A glutamate projected from a helix of the target, a ferritin/Dps domain protein from Actinomycetota, presenting its charge between a proline and a leucine. The rest of the site consisted largely of serines, threonines and alanines, with a few more acidic and nonpolar side chains.

The target sequence was: MASTTLHEPDTARLTAASTIQAILPGLVALTLDAKQAHWNVTGPGFVQLHGLTDEFAADVRTWTDRLAERAVALGTPVDARPGTVAAATGRSLPMGWLTDRGAAVELAERIDPVAELIHTSLAELESSDAVAHDAAIETLEGLEKYRWMLLAHTR

The starting design, a minibinder of 86 residues, was: PSEQERQLFLIRLANLAVFIRIIPKMKVKYAPIQVAVARYQFEEIKKKFEKDFKDDEEVRKIFEEIKEQLEELEKKNEEEMKKLQQ

Predicted complex (target, then binder):
């Protein structure tokens, strides 16, 4: 009985945690990009975008925490140090003032690669850890909802 | 290196292995960037491997397997990029 308890569960737990690690740095970067837009947005849509980007940053932070804590609960530390985040991300928002339309477009474009990576990770999570899979689905749903809301400002 | 340091390194290898497995499933638009990120992660892992784990036969086997998987991924990515340019 004791000899059968470790190999397959340990492999599934590591797979789930490693999959979370693949998506985690992009989410951390997205929280920072959301706040960057929140602070620097200007224009007629200021109030709407200032509020929307702040709500988005808060929700990404919550989803990120849920995913990271699941990896730790599965027995694996996570790496979201600033150097790791910077190395895993492509391009940040441009520096300087952002028009309301520019902030919406730029932030929506930053969502896309993160959402794609999560979407393509779902199979690994489904086969390894149902709770991580659920957390990733919640995150993906929320990212797609915010993307739609941001792009609604770009008419 | 300590057993704890060895286990953390094996986790780094597992993280990269999973990442390499995910990238081919991505839309062609996003895959090249992620291939570059995977290469960067591998080069950092390689430095640590050569410094601390080059004489560990079991770790070396896993490291070489991941190196081959990354090289295969890079070859497929290069072939896909050529098709899009035609």

All structures and effects described here were computed, and none was confirmed by experiment. The binder's first helix ran across target Leu14, Ser18 and Thr120, a short loop met that glutamate, Glu116, and the second helix continued toward target Ala87 and Ala88. Each mutant was made from the baseline, the best design up to that point.

The first mutant changed lysine 25 to arginine and tyrosine 30 to histidine. Binder Lys25, in the first helix, had rested against target Thr120, and Tyr30, in the second, had covered target Asp112, Pro113 and Glu116. With these mutations, binding was predicted to weaken. Arg25 gained a hydrogen bond to the Thr120 backbone and a salt bridge to target Glu124, and His30 hydrogen-bonded to Glu116, but binder Met26 lost touch with Thr120. Exposed polar bonds compete with water and may not have repaid the lost packing.

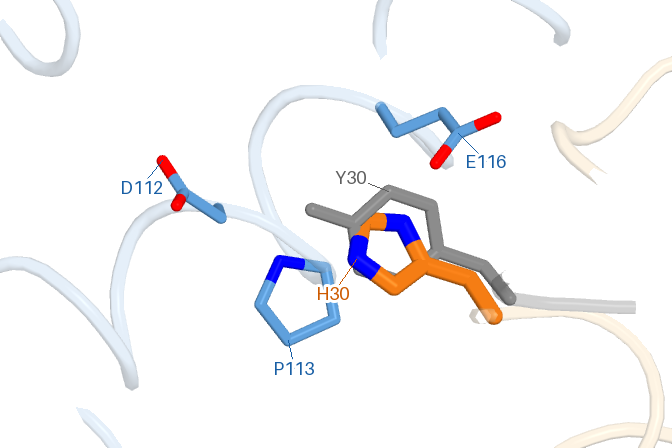
Tyrosine 30 to histidine beside target Asp112, Pro113 and Glu116, with the old side chain gray, the new one orange and the target's residues blue. Dashes in these pictures mark polar contacts in a single prediction; the text follows the consensus of the predictions, so the two can differ.

Next came isoleucine 22 to valine and lysine 27 to arginine. Binder Ile22, in the first helix, had nestled against target Thr120 and Ser121, while Lys27, in the loop, lay along target Glu116 and held it through a backbone hydrogen bond. Relative to the baseline, the mutant was a far poorer predicted binder. Arg27 added a salt bridge to Glu116, and binder Phe19 reached target Ala22, but Val22 had only a backbone hydrogen bond to Thr120. The shorter side chain probably left its niche underfilled.

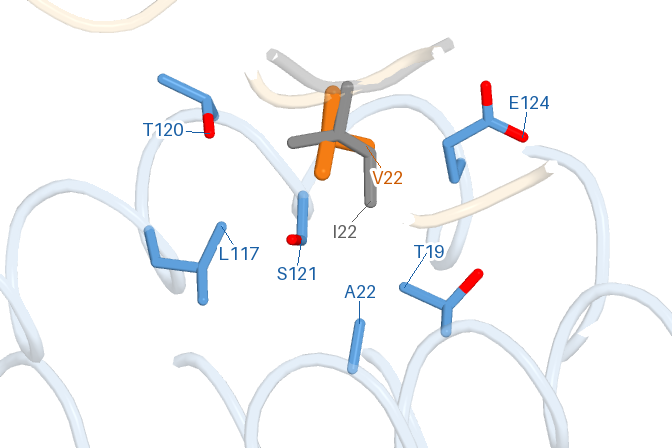
Isoleucine 22 to valine among target Leu117, Thr120 and Ser121.

Valine 37 to lysine was paired with methionine 81 to isoleucine. Binder Val37, in the second helix, had touched target Ala88, whereas Met81, in the third, had no lasting contact. The predicted effect on binding was neutral. Lys37 still leaned on Ala88 and hydrogen-bonded to its backbone, while Ile81 stayed clear of the target. The hydrocarbon stem of lysine apparently stood in for valine. Neither mutation was kept.

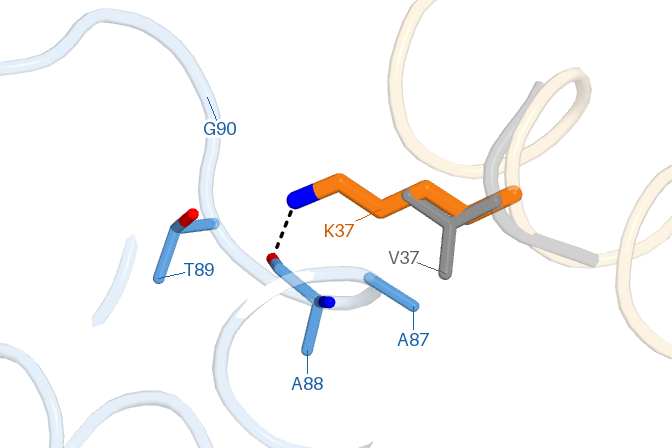
Valine 37 to lysine near target Ala87 and Ala88.

Another mutant changed asparagine 15 to serine and tyrosine 40 to isoleucine. Binder Asn15, in the first helix, had hydrogen-bonded to target Ser18 and lain against it and Gln21. Tyr40, in the second, had rested on target Ala87. For predicted binding, the pair was very harmful. Ile40 still met Ala87, and binder Leu8 reached target Pro77, but Ser15 touched only Gln21. Serine seemed too short to replace the amide's grip on Ser18.

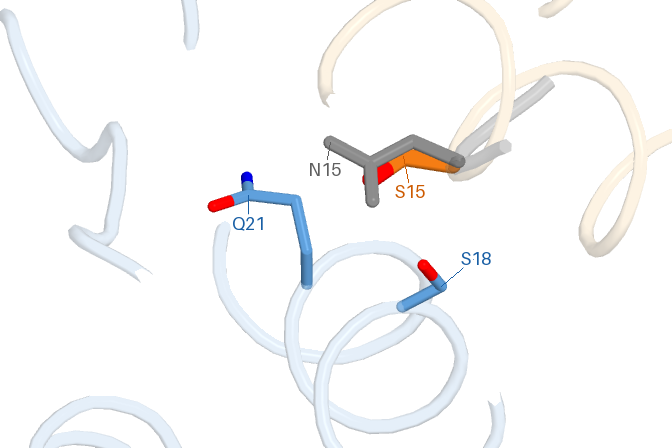
Asparagine 15 to serine beside target Ser18 and Gln21.

Arginine 12 to lysine and alanine 14 to serine both fell in the first helix. Binder Arg12 had no persistent partner, and Ala14 sat against target Leu14. The mutant outperformed the baseline in predicted binding and replaced it. Lys12 remained uninvolved, while Ser14 kept the Leu14 contact and hydrogen-bonded to target Ser18. Binder Asn15 added a backbone hydrogen bond to the same serine, and binder Ile11 reached target Pro77. The new hydroxyl plausibly seated the helix more snugly, although a contribution from Lys12 could not be excluded.

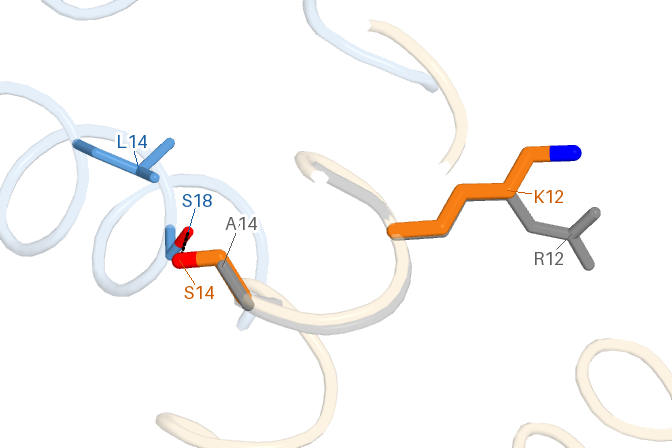
Alanine 14 to serine, made with arginine 12 to lysine, near target Leu14 and Ser18.

Glutamine 7 to arginine was then combined with serine 14 to valine. Binder Gln7, early in the first helix, had only grazed target Thr5, while Ser14 engaged target Leu14 and Ser18. Once these mutations were introduced, modelled binding weakened. Arg7 hydrogen-bonded to the backbone of target Gly75, but Val14 touched only Leu14. The recent gains at binder Ile11 and Asn15 vanished, as did the contact between binder Ile22 and target Ser121. Valine offered no hydroxyl, and its branch may have displaced the helix.

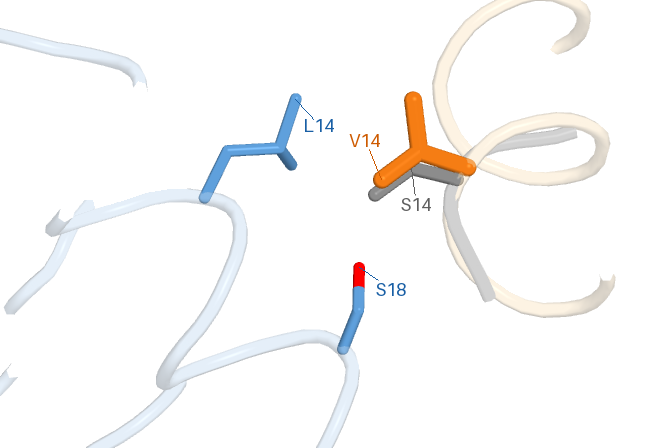
Serine 14 to valine beside target Leu14 and Ser18.

Valine 18 to serine and isoleucine 22 to leucine altered successive turns of the first helix. Binder Val18 had lain over target Ser18 and Thr19, and Ile22 over target Thr120 and Ser121. Compared with the baseline, the mutant was expected to bind far more poorly. The binder's new serine missed Thr19, and Leu22 exchanged Thr120 for target Leu117. Binder Phe19 met target Ala22, but binder Arg21 and Met26 lost packing against target Glu124 and Thr120, respectively. The fit seemed to depend on shape, since leucine is as large and nonpolar as isoleucine, though either mutation could have been responsible.

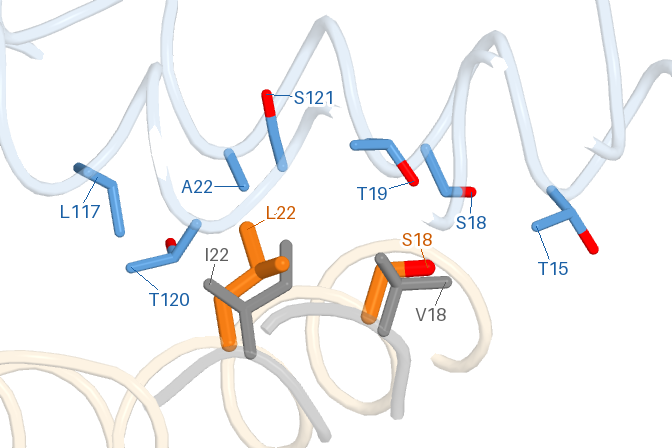
Isoleucine 22 to leucine and valine 18 to serine among target Ser18, Thr19, Leu117, Thr120 and Ser121.

The following mutant carried lysine 25 to valine and tyrosine 40 to phenylalanine. The old binder residues had touched target Thr120 and Ala87, respectively. The computed effect on binding was negative. Phe40 preserved the Ala87 contact, but Val25 no longer reached the target reliably, and binder Met26 also came away from Thr120. Because arginine at 25 had accompanied the same Met26 loss, lysine may have suited the local geometry in a way that length alone did not explain.

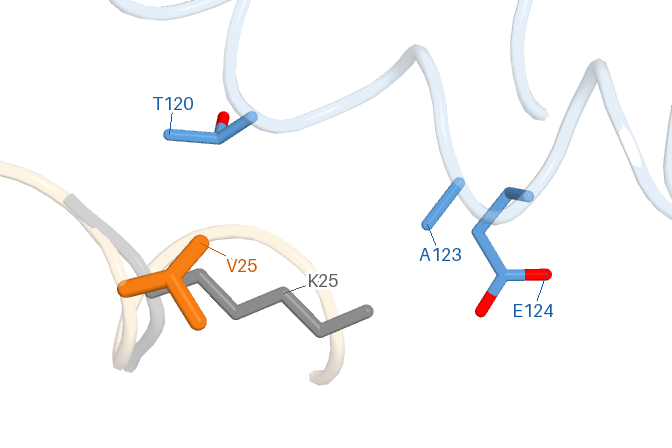
Lysine 25 to valine near target Thr120, Ala123 and Glu124.

Serine 14 to alanine, a reversion, was joined by asparagine 15 to glutamine. Both old binder residues had hydrogen-bonded to target Ser18, with Ser14 also touching target Leu14 and Asn15 touching Gln21. The pair was harmful to predicted binding. Ala14 and Gln15 kept the packing contacts but made no hydrogen bonds to Ser18, and binder Ile11 left target Pro77. Alanine lacked the hydroxyl, and the extra methylene of glutamine probably put its amide out of register.

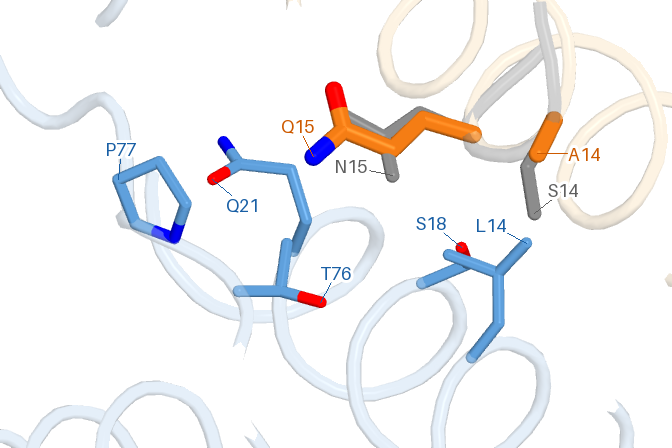
Asparagine 15 to glutamine and serine 14 to alanine near target Leu14, Ser18 and Gln21.

Tyrosine 30 to histidine returned, now with valine 37 to methionine. Binder Tyr30 had spanned target Asp112, Pro113 and Glu116, and Val37 had met target Ala88. This mutant fell far below the baseline in modelled binding. His30 again hydrogen-bonded to Glu116 but this time missed Pro113. Met37 spread onto target Ala87, and binder Ile33 touched target Gly90, while binder Ile11, Arg21 and Met26 each gave up some packing. Such scattered losses suggested that the binder had shifted, perhaps because of the smaller ring, the longer methionine, or both.

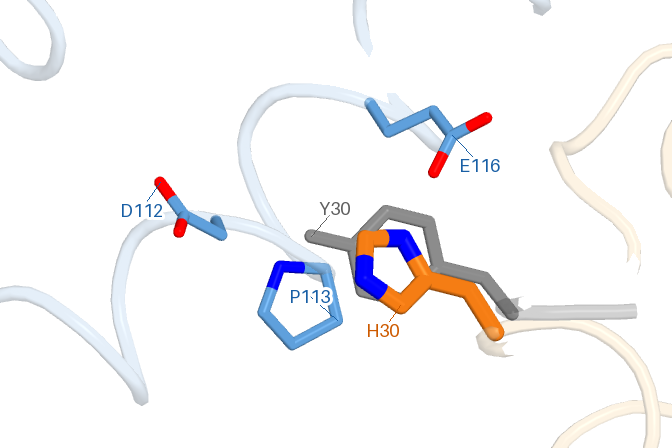
Tyrosine 30 to histidine against target Asp112, Pro113 and Glu116.

Glutamine 7 to alanine was tried with isoleucine 22 to aspartate. Binder Gln7 had brushed target Thr5, and Ile22 had fitted against target Thr120 and Ser121. With these mutations in place, binding was expected to weaken sharply. The binder could not be placed on the target with confidence, so no new contacts could be assigned. Aspartate was the likelier cause, since it put a charge, costly to strip of water, into a nonpolar position near target Glu124.

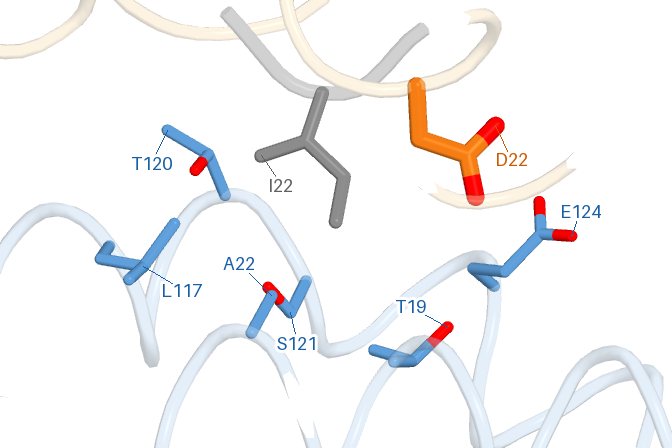
Isoleucine 22 to aspartate near target Thr120, Ser121 and Glu124.

A further mutant changed lysine 25 to tyrosine and tyrosine 30 to arginine. Binder Lys25 had flanked target Thr120, and Tyr30 had lain across target Asp112, Pro113 and Glu116. Against the baseline, this made a much poorer predicted binder. Tyr25 retained Thr120, and Arg30 formed a salt bridge with Glu116 but left Asp112. Packing was also lost between binder Arg21 and target Glu124, binder Met26 and target Leu117, and binder Tyr40 and target Ala87. As with histidine, a polar bond from position 30 seemed a poor substitute for tyrosine's broad face, though Tyr25 may have shared the blame.

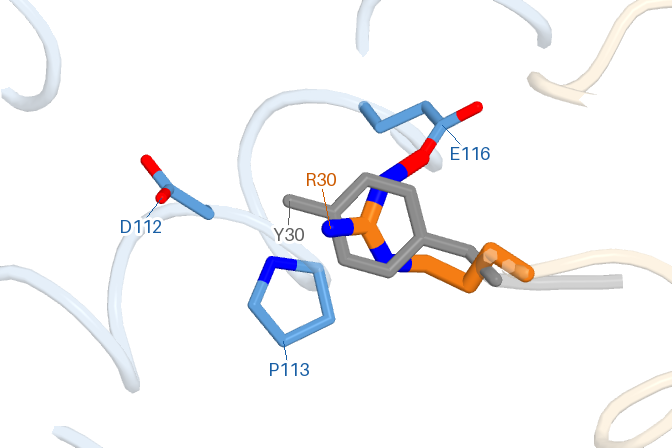
Tyrosine 30 to arginine beside target Asp112, Pro113 and Glu116.

Methionine 26 to isoleucine and lysine 27 to glutamine both lay in the loop. Binder Met26 had stretched across target Glu116, Leu117 and Thr120, and Lys27 had held Glu116 by packing and a backbone hydrogen bond. The predicted effect on binding was strongly negative. Both new residues kept the same partners, so the contacts did not explain the result. A branched isoleucine might have strained the loop, or the lost positive charge might have mattered.

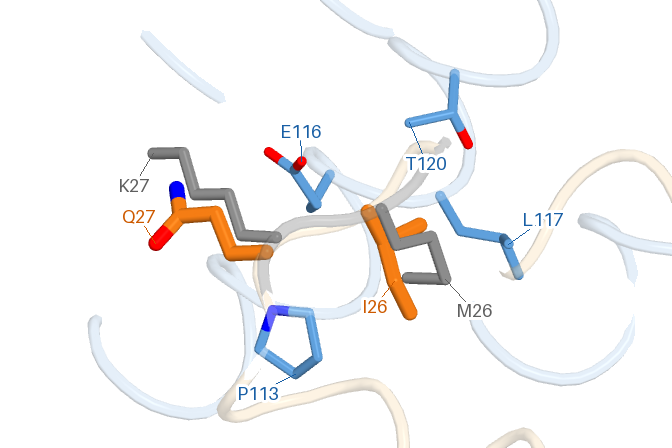
Methionine 26 to isoleucine and lysine 27 to glutamine near target Glu116, Leu117 and Thr120.

Lysine 27 to leucine was accompanied by tyrosine 40 to arginine. Binder Lys27 had engaged target Glu116, and Tyr40 had leaned on target Ala87. For predicted binding, the pair was inconsequential, and it was not kept. Leu27 preserved both the packing and the backbone hydrogen bond, while Arg40 traded packing on Ala87 for a hydrogen bond to its backbone. Unless the effects cancelled, position 27 needed no charge, which made Ile26 the stronger suspect in the preceding mutant.

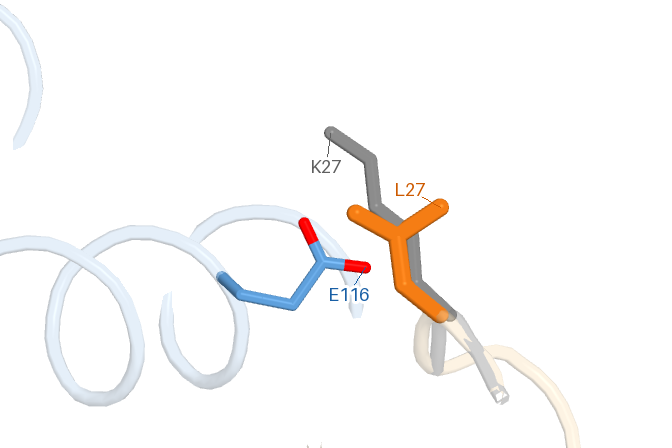
Lysine 27 to leucine beside target Glu116.

Valine 28 to proline and isoleucine 33 to histidine changed the second helix, where neither old binder residue had steadily touched the target. The mutant surpassed the baseline in predicted binding and took its place. His33 settled against target Gly90 and hydrogen-bonded to the backbones of target Ala88 and Gly90. Glycine leaves the main chain accessible, which probably suited a flat, polar ring. Pro28 made no lasting contact but may have stiffened the start of the helix, so the credit could not be divided.

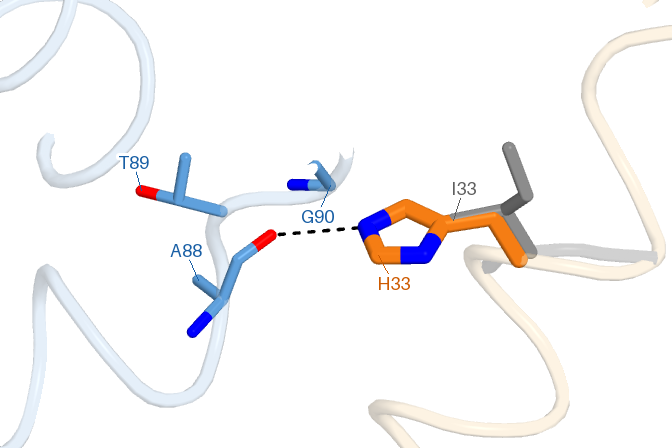
Isoleucine 33 to histidine beside target Ala88, Thr89 and Gly90.

That mutant was the best design overall. It carried Lys12, Ser14, Pro28 and His33, had a confidently modelled interface, and was predicted to bind far better than the starting design.

Its sequence was: PSEQERQLFLIKLSNLAVFIRIIPKMKPKYAPHQVAVARYQFEEIKKKFEKDFKDDEEVRKIFEEIKEQLEELEKKNEEEMKKLQQ

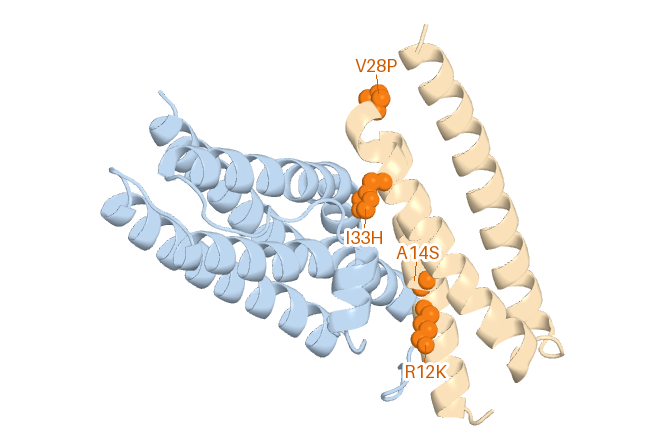
The final complex, with the target pale blue, the binder pale orange and the side chains that differ from the start as orange spheres.

Because mutations always came in pairs, the preferences at single positions remained inferences. The predictions favored a closely fitted core of binder Val18 over target Ser18 and Thr19, Ile22 over Thr120 and Ser121, Met26 across Glu116, Leu117 and Thr120, and the aromatic Tyr30 over Asp112, Pro113 and Glu116. Binder Lys25 beside target Thr120 was best left alone, and every baseline kept Arg21 paired with target Glu124. Polar groups were favored where they fitted precisely, with binder Ser14 and Asn15 at target Ser18 and binder His33 at the backbone of target Ala88 and Gly90. Binder positions 27, 37 and 40 tolerated some substitutions, namely leucine, lysine and arginine, respectively. The predictions disfavored shrinking, rebranching or charging the core side chains, altering the reach of Asn15, and giving up packing for new bonds to the target's glutamates.